User: Which surface of the HicB-like antitoxin domain does this 65-residue minibinder cover? These are the sequences I'm looking at.
Target, HicB-like antitoxin domain: MGKDKYVYPAIFDYANDGISVEFPDLPGCYTCGDTDEEALYMAKEALALHLYGLEEDGCAIPDPSPANTIKAEPNQVVVLVEAWMPPFRDEMKHRSVKKTLTIPKWLDDLAREHNVNFSHLLQNALKEYLGLNEKQP
Starting binder: NKEEIEAKLKKARQKVRRIALESFYYFRGGNRENAKEVRGEFEARHEKAKAEEQAIKEELRKAEQ

In silico complex, binder last:
Amino acid sequence: MGKDKYVYPAIFDYANDGISVEFPDLPGCYTCGDTDEEALYMAKEALALHLYGLEEDGCAIPDPSPANTIKAEPNQVVVLVEAWMPPFRDEMKHRSVKKTLTIPKWLDDLAREHNVNFSHLLQNALKEYLGLNEKQP
Amino acid sequence: NKEEIEAKLKKARQKVRRIALESFYYFRGGNRENAKEVRGEFEARHEKAKAEEQAIKEELRKAEQ
Repeated sequence: MGKDKYVYPAIFDYANDGISVEFPDLPGCYTCGDTDEEALYMAKEALALHLYGLEEDGCAIPDPSPANTIKAEPNQVVVLVEAWMPPFRDEMKHRSVKKTLTIPKWLDDLAREHNVNFSHLLQNALKEYLGLNEKQP
Repeated sequence: NKEEIEAKLKKARQKVRRIALESFYYFRGGNRENAKEVRGEFEARHEKAKAEEQAIKEELRKAEQ
């Protein structure tokens, strides 16, 4: 489990077609937006998601550079961005994911004829296999 | 020609943004299967696209001289 709060400097790069955002200390952590509000929102989301991924993979998390050591070009602004992790981790833990599966056609046809909810059935089967039975709603 | 270089730069910038958004939504969806490998692939794609953008920025700077 990582830290509850992280603060990293981001570079907001203003162009005529939008704002590009990158984190100098976090390779591959990049996003964008059309307005200051959207770019900041996306920067907070991208930062939290990137750090979450590093935590989940057991990767080293680089220390943030002091904001005043980052040189901004004329169309750039350095912005300190905060990630508050506990609610983000909660959301990711309980997020539904898409699974692409292949089953024999005869079985698919029969299940569809009976109006089977594949997602619900799969979830129940997994819970039973894992011993994670819960009371009915 | 400056106008042509500016059009190339806009396309390169859009490509970088597209890769960033594709990566974001991929992982925001909660898919952790082979996450380290997939992250490395996105990082490599992003680094290549950024290098292409930077080269075009330099080309534009020379054309403005």

Expert: It covers a mostly acidic face with greasy patches in it. On the target, strand and loop residues D13, D17 and E22 supply negative charge near Y30 and C32. A helix adds E45 and D57 around M42 and L49, and a later stretch brings F88, E91 and R95. The binder lays two helices across this. In helix 1, R13 and R17 face the target's D17, F24 sits among M42, E45 and L49, and R28 pairs with E45 and E91. In helix 2, R39 pairs with D57, H46 rests on Y30, and K50 pairs with E22. No laboratory measurement supports any of this: the structures and the binding outcomes are both computed.

User: Then take the starting design as the baseline. Does R17→Y/R28→E/K36→H do anything to binding at all?

Expert: Yes, it is predicted to weaken it greatly, so the baseline stays. In the baseline, R17 pairs with the target's D17 and also reaches G18, S20 and C32, R28 pairs with E45 and E91, and K36 lies against D57. The model of the candidate settles on no reliable placement, so its new contacts can't be read. A likely factor is charge: two arginines facing acids are gone, and E28 would put a negative charge near E45 and E91. The three substitutions can't be separated.

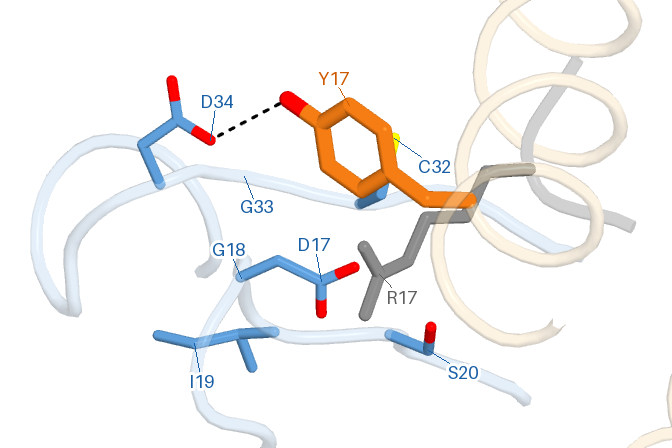
Close-up of R17→Y, with the old side chain in gray, the new one in orange and target residues, including D17, G18, S20 and C32, in blue. These views use one predicted model apiece and draw its polar contacts as dashes; the text follows the consensus of the predictions, so the two can differ.

User: True or false: V16→N/R17→Q/F27→Q would cost the binder some of its binding to the target.

Expert: True; a large loss is predicted, and the baseline is unchanged. All three positions are in helix 1. V16 has no steady contact before or after, and at position 27 glutamine still touches the target's L49, as phenylalanine did. The clearest change is at 17, where glutamine keeps C32 but loses the salt bridge to D17 and the hydrogen bonds to D17, G18 and S20. R13 picks up hydrogen bonds to S20 and the backbone of G18, which doesn't rescue the candidate. Glutamine has no charge to offer D17, which probably matters, though the trial doesn't isolate it.

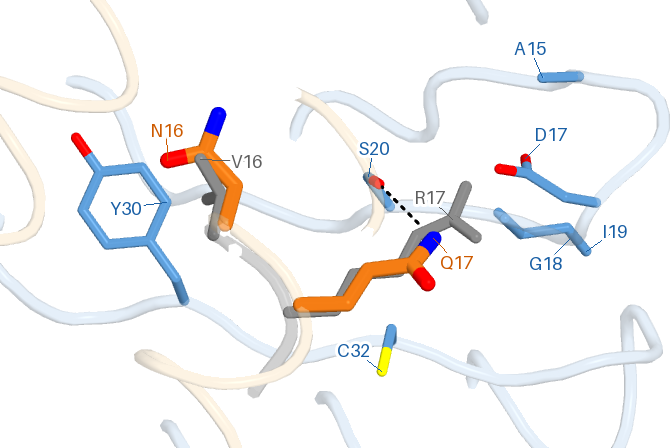
Close-up of R17→Q and V16→N, with target residues including D17, G18, S20, Y30 and C32.

User: If you tried A20→G in the binder, what outcome for binding would you anticipate?

Expert: Essentially no change is predicted, and the baseline keeps its alanine. A20 sits mid-helix 1 against the target's Y30, and glycine only grazes that ring. The alanine methyl is small, so there is probably little to lose here.

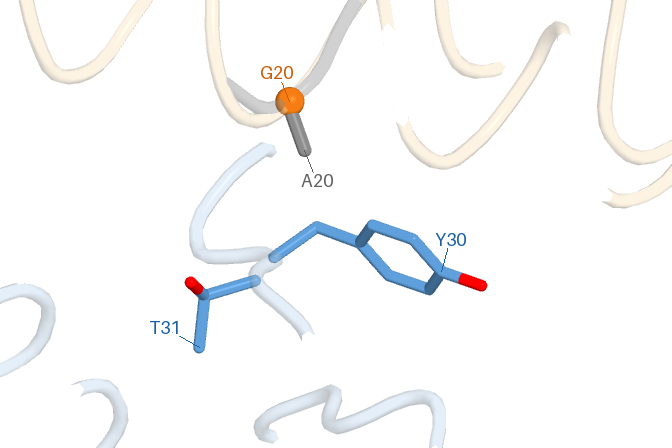
Close-up of A20→G, with the target's Y30 and T31.

User: Is binding impaired by R13→Y?

Expert: Yes, severely, according to the prediction, and the substitution is not kept. R13, near the start of helix 1, packs on the target's A15 and forms a salt bridge with D17. Tyrosine still touches both residues but can't form that salt bridge. The neighbouring R17 also shifts, giving up its salt bridge with D17 for one with D34. Because this is a single substitution, the predicted drop belongs to it, and the lost positive charge is the likeliest reason.

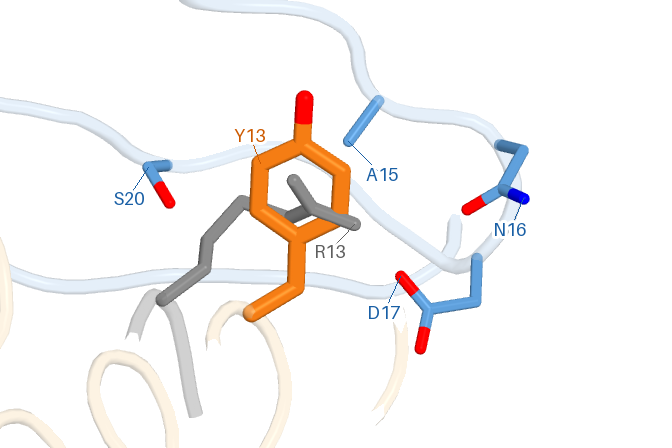
Close-up of R13→Y, with the target's A15, N16, D17 and S20.

User: Back to position 20. Does A20→W do anything to binding at all?

Expert: Yes, it is predicted to weaken it by a large margin, so alanine stays in the baseline. Tryptophan actually gains contacts of its own, touching the target's Y30, T31, C32 and M42 and hydrogen-bonding to the backbone of Y30. Meanwhile K10 and R17 lose their packing on D17, and R13 loses A15. The side chain is probably too bulky for this spot, costing its neighbours more than it adds.

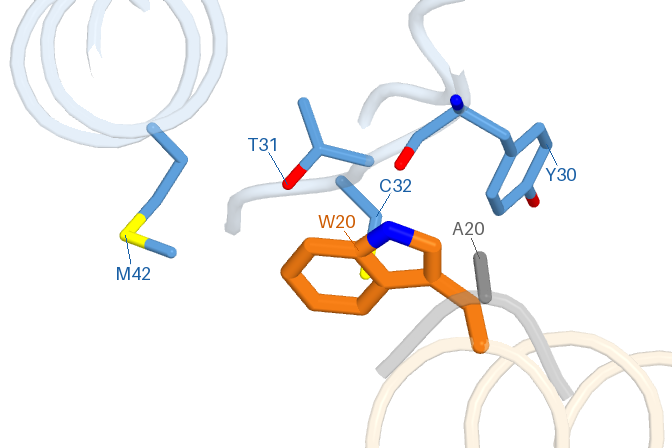
Close-up of A20→W, with the target's Y30, T31, C32 and M42.

User: True or false: K36→R would cost the binder some of its binding to the target.

Expert: False; binding is predicted to hold at about the same level, and the baseline keeps K36. This residue begins the helix 2 side of the interface, against the target's D57. Arginine stays there and adds a hydrogen bond to D57's backbone. It carries the same charge as lysine, so a small effect is unsurprising.

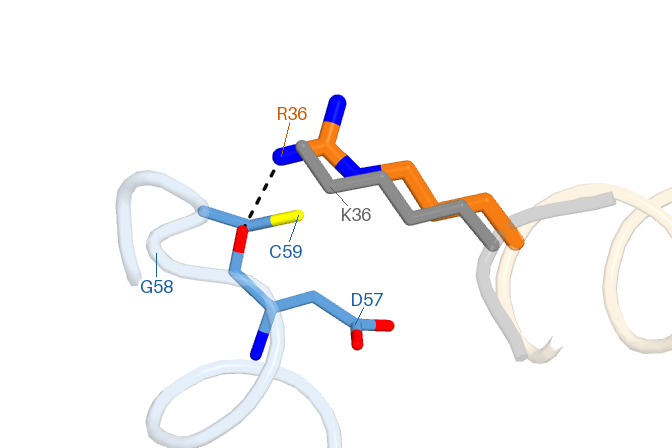
Close-up of K36→R, with the target's D57, G58 and C59.

User: If you tried H46→L in the binder, what outcome for binding would you anticipate?

Expert: An improvement is predicted, and L46 joins the baseline. H46, in helix 2, packs on the target's Y30. Leucine keeps that contact and adds G28, while K50 now packs on Y30 as well. A nonpolar side chain probably suits the tyrosine ring better than the more polar histidine.

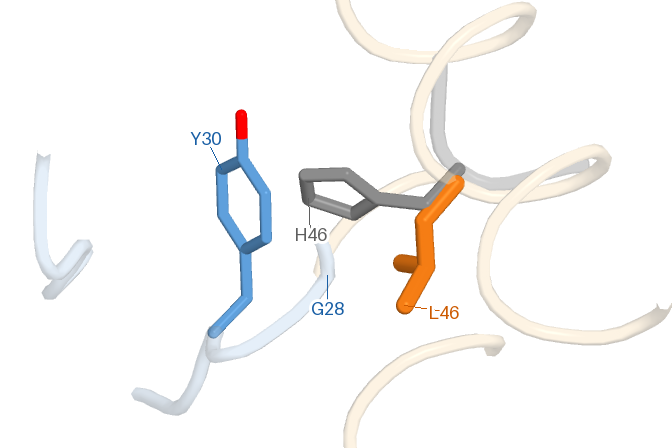
Close-up of H46→L, with the target's G28 and Y30.

User: With L46 in place, is binding impaired by A20→G/R28→Y/K36→P?

Expert: Yes, badly impaired in the prediction, so none of the three is carried forward. Y28 still touches the target's L49 and R95 and can hydrogen-bond to E91, but the salt bridges to E45 and E91 are gone, as is the packing on F88. G20 only brushes Y30, P36 remains against D57, and K50 loses Y30. A20→G was neutral alone in the earlier baseline, so suspicion falls on the other two. Losing the charge at 28 is a plausible cause, but proline at 36 can't be excluded.

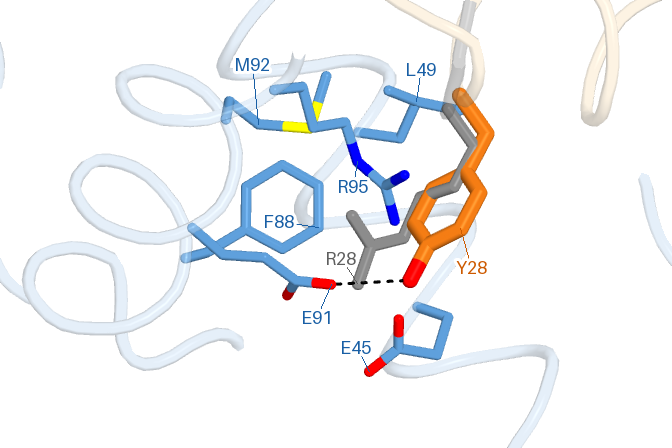
Close-up of R28→Y, with target residues including E45, L49, F88, E91 and R95.

User: Does L21→A/F24→A/R39→L do anything to binding at all?

Expert: Yes, it is predicted to weaken it heavily, and the baseline stands. L21 packs on the target's C32, F24 fills the space among M42, E45, A46 and L49, and R39 pairs with D57. The candidate has no dependable modelled position, so there are no new contacts to compare. The substitutions remove two large nonpolar side chains and one positive charge, all plausible losses, with no way to rank them.

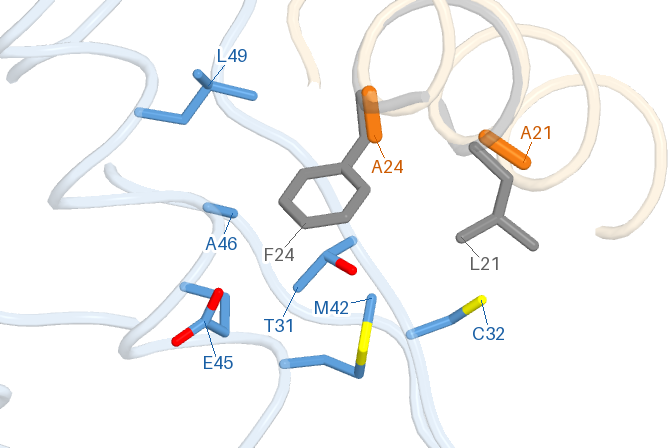
Close-up of F24→A and L21→A, laid onto the earlier design's pose, with target residues including C32, M42, E45 and L49.

User: True or false: A35→S would cost the binder some of its binding to the target.

Expert: False; binding is predicted to be retained, with no real gain either, so A35 remains. It lies near the start of helix 2, just grazing the target's D57. Serine adds a hydrogen bond to D57, but one extra polar contact evidently doesn't move the prediction.

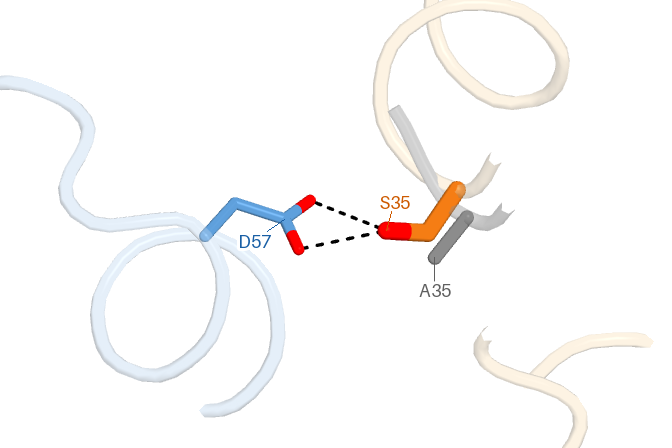
Close-up of A35→S, with the target's D57.

User: If you tried K10→R/A20→D/R39→A in the binder, what outcome for binding would you anticipate?

Expert: A steep decline is predicted, leaving the baseline as it is. K10 packs on the target's D17, A20 on Y30, and R39 pairs with D57. The model can't place this candidate convincingly, so what replaces those contacts is unknown. K10→R keeps its charge, whereas the other two make the binder less positive against an acidic surface. That may contribute, but the trial doesn't apportion blame.

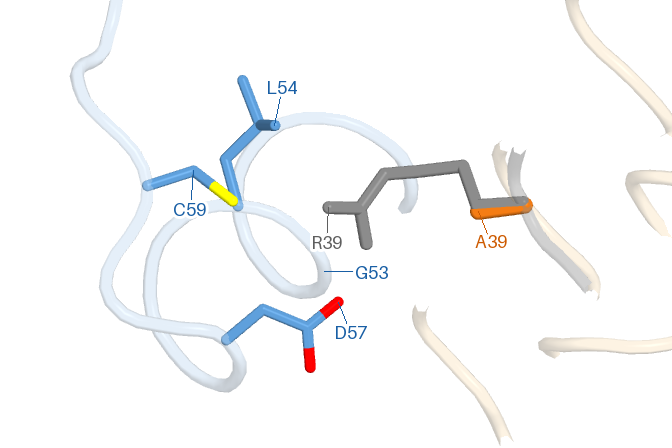
Close-up of R39→A, laid onto the earlier design's pose, with the target's G53, L54, D57 and C59.

User: Is binding impaired by K36→I?

Expert: No, it is predicted to be preserved at about the same level, and K36 stays. Isoleucine still packs on the target's D57 despite having no charge. Lysine's charge therefore seems to matter little here.

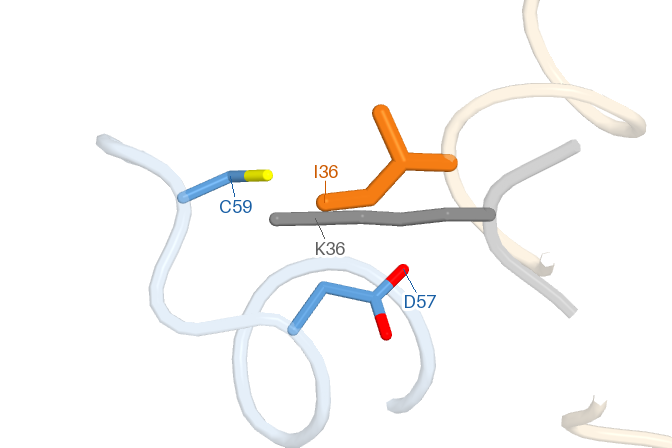
Close-up of K36→I, with the target's D57 and C59.

User: Does F24→Y/G29→A/R32→E do anything to binding at all?

Expert: Yes, it is predicted to strengthen it, and all three substitutions enter the baseline. Y24 keeps the target's M42, E45 and L49 and adds a hydrogen bond to E45. A29, late in helix 1, has only slight contact with R95. In the loop, E32 gives up R32's salt bridge with D57 and packs on V97 instead. Over in helix 2, R39 gains G53, E43 packs on G28, and E47 reaches P27. Tyrosine's added polar group is one plausible benefit, but the gain belongs to the trio.

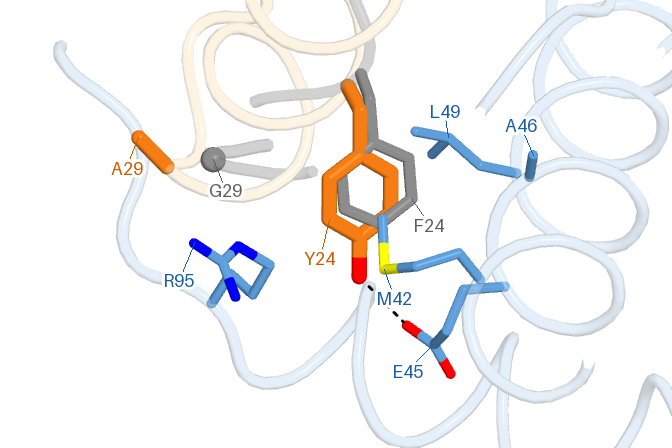
Close-up of F24→Y and G29→A, with the target's M42, E45, A46, L49 and R95.

User: With Y24, A29 and E32 now included, true or false: E33→D would cost the binder some of its binding to the target.

Expert: False; binding is predicted to stay about level, and E33 is kept. This loop residue has no steady contact in the baseline. Aspartate hydrogen-bonds to the target's T100, both side chain and backbone, and G30 gains a backbone link to K98, while R28 loses F88. The gains and the loss may offset each other.

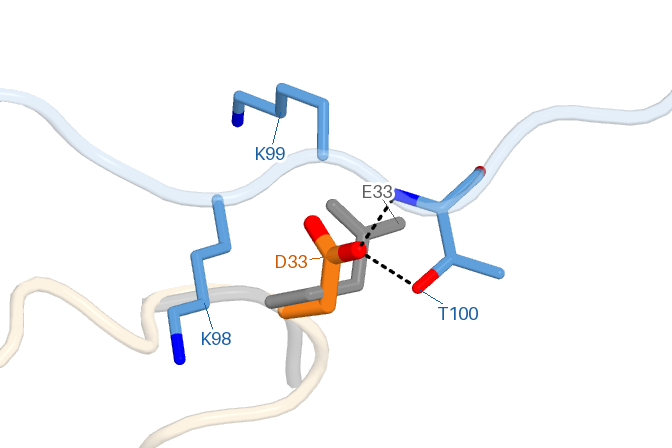
Close-up of E33→D, with the target's K98, K99 and T100.

User: If you tried K10→A/L46→Y/K50→M in the binder, what outcome for binding would you anticipate?

Expert: A large decline is predicted, so the baseline doesn't move. A10 hardly reaches the target's D17. Y46 keeps Y30 but loses G28, and M50 has no steady contact where K50 had paired with E22 and packed on Y30. R13 gains a salt bridge with D13, yet V16 loses Y30 and R17 loses G18. Two positive charges disappear from an interface facing acids, a likely contributor, though the tyrosine may share the blame.

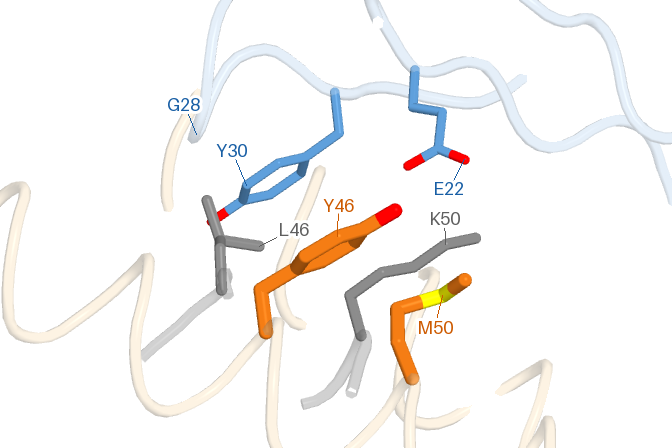
Close-up of L46→Y and K50→M, with the target's E22, G28 and Y30.

User: Is binding impaired by K36→Y?

Expert: No, the prediction has it preserved, about equal to the baseline, which keeps K36. Tyrosine still packs on the target's D57, and R28 gains a contact with M92. Like isoleucine, it suggests that this position doesn't depend on charge.

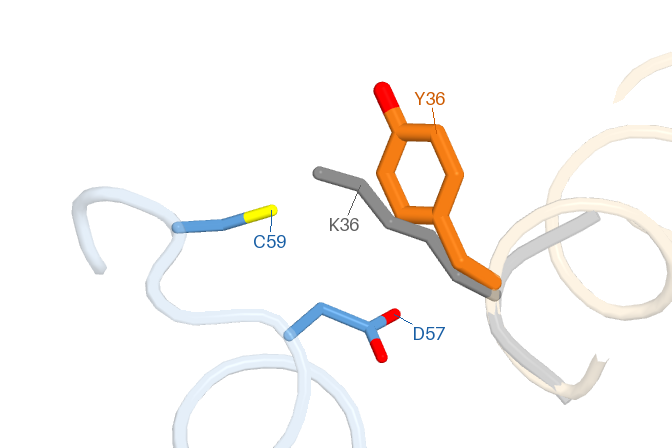
Close-up of K36→Y, with the target's D57 and C59.

User: Does R13→A/R39→T/K50→I do anything to binding at all?

Expert: Yes, it is predicted to weaken it greatly, and the baseline holds. R13 pairs with the target's D17, R39 with D57, and K50 with E22. No trustworthy arrangement emerges for the candidate, so its contacts stay unknown. Removing three positive charges that each face an acid is the probable reason, and R13→Y was already harmful alone.

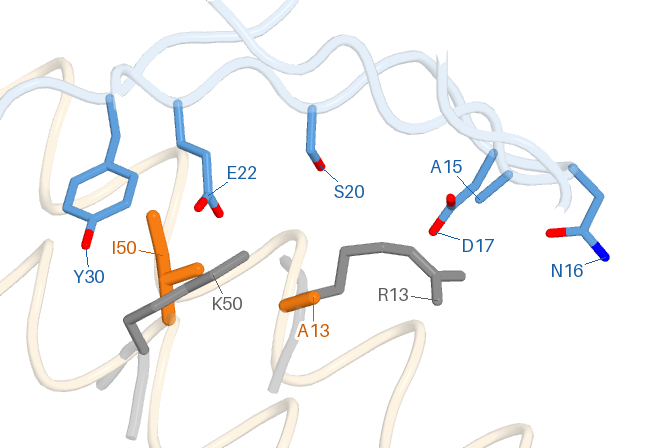
Close-up of R13→A and K50→I, laid onto the earlier design's pose, with target residues including A15, D17, E22 and Y30.

User: So which design is best overall, and what does this target want from a binder?

Expert: The best is the baseline carrying F24→Y, G29→A, R32→E and H46→L, predicted to bind far better than the start.
Final binder: NKEEIEAKLKKARQKVRRIALESYYYFRAGNEENAKEVRGEFEARLEKAKAEEQAIKEELRKAEQ

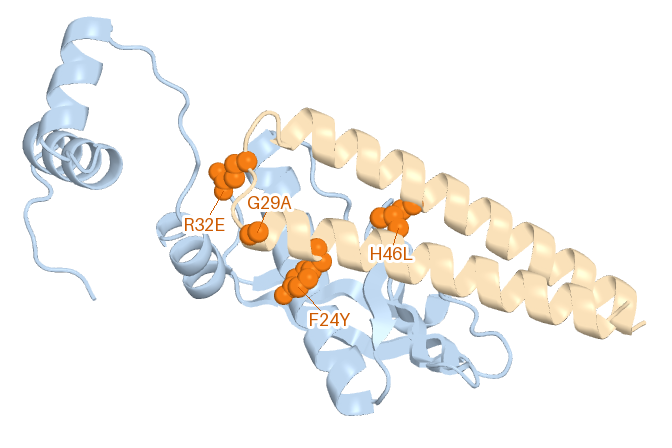
The whole final complex, with the target in pale blue, the binder in pale orange and the side chains that differ from the start as orange spheres.

User: And the lessons by position?

Expert: The predictions favor positive side chains facing the target's acids. R13 has the firmest case, since tyrosine there is harmful by itself. R17 and R28, toward D17 and toward E45 and E91, look just as valuable, as do R39 toward D57 and K50 toward E22, but those four were only ever replaced alongside other residues.

Between the charges, the surface favors well-fitted nonpolar or aromatic groups. Leucine at 46 beats histidine against Y30 in a clean comparison. An aromatic residue at 24 suits the pocket of M42, E45 and L49: tyrosine arrives in a favorable trio, alanine in a failed one. L21 against C32 is probably worth keeping too. Position 20 needs something small, as glycine is tolerated and tryptophan is not.

Some places are forgiving. Position 36 accepts arginine, isoleucine or tyrosine, and A35→S and E33→D change little even though they add hydrogen bonds. What to avoid is stripping positive charge from the acidic face, or forcing bulk in beside Y30 at position 20. Extra contacts alone don't guarantee a better prediction; they help only if the neighbours keep theirs.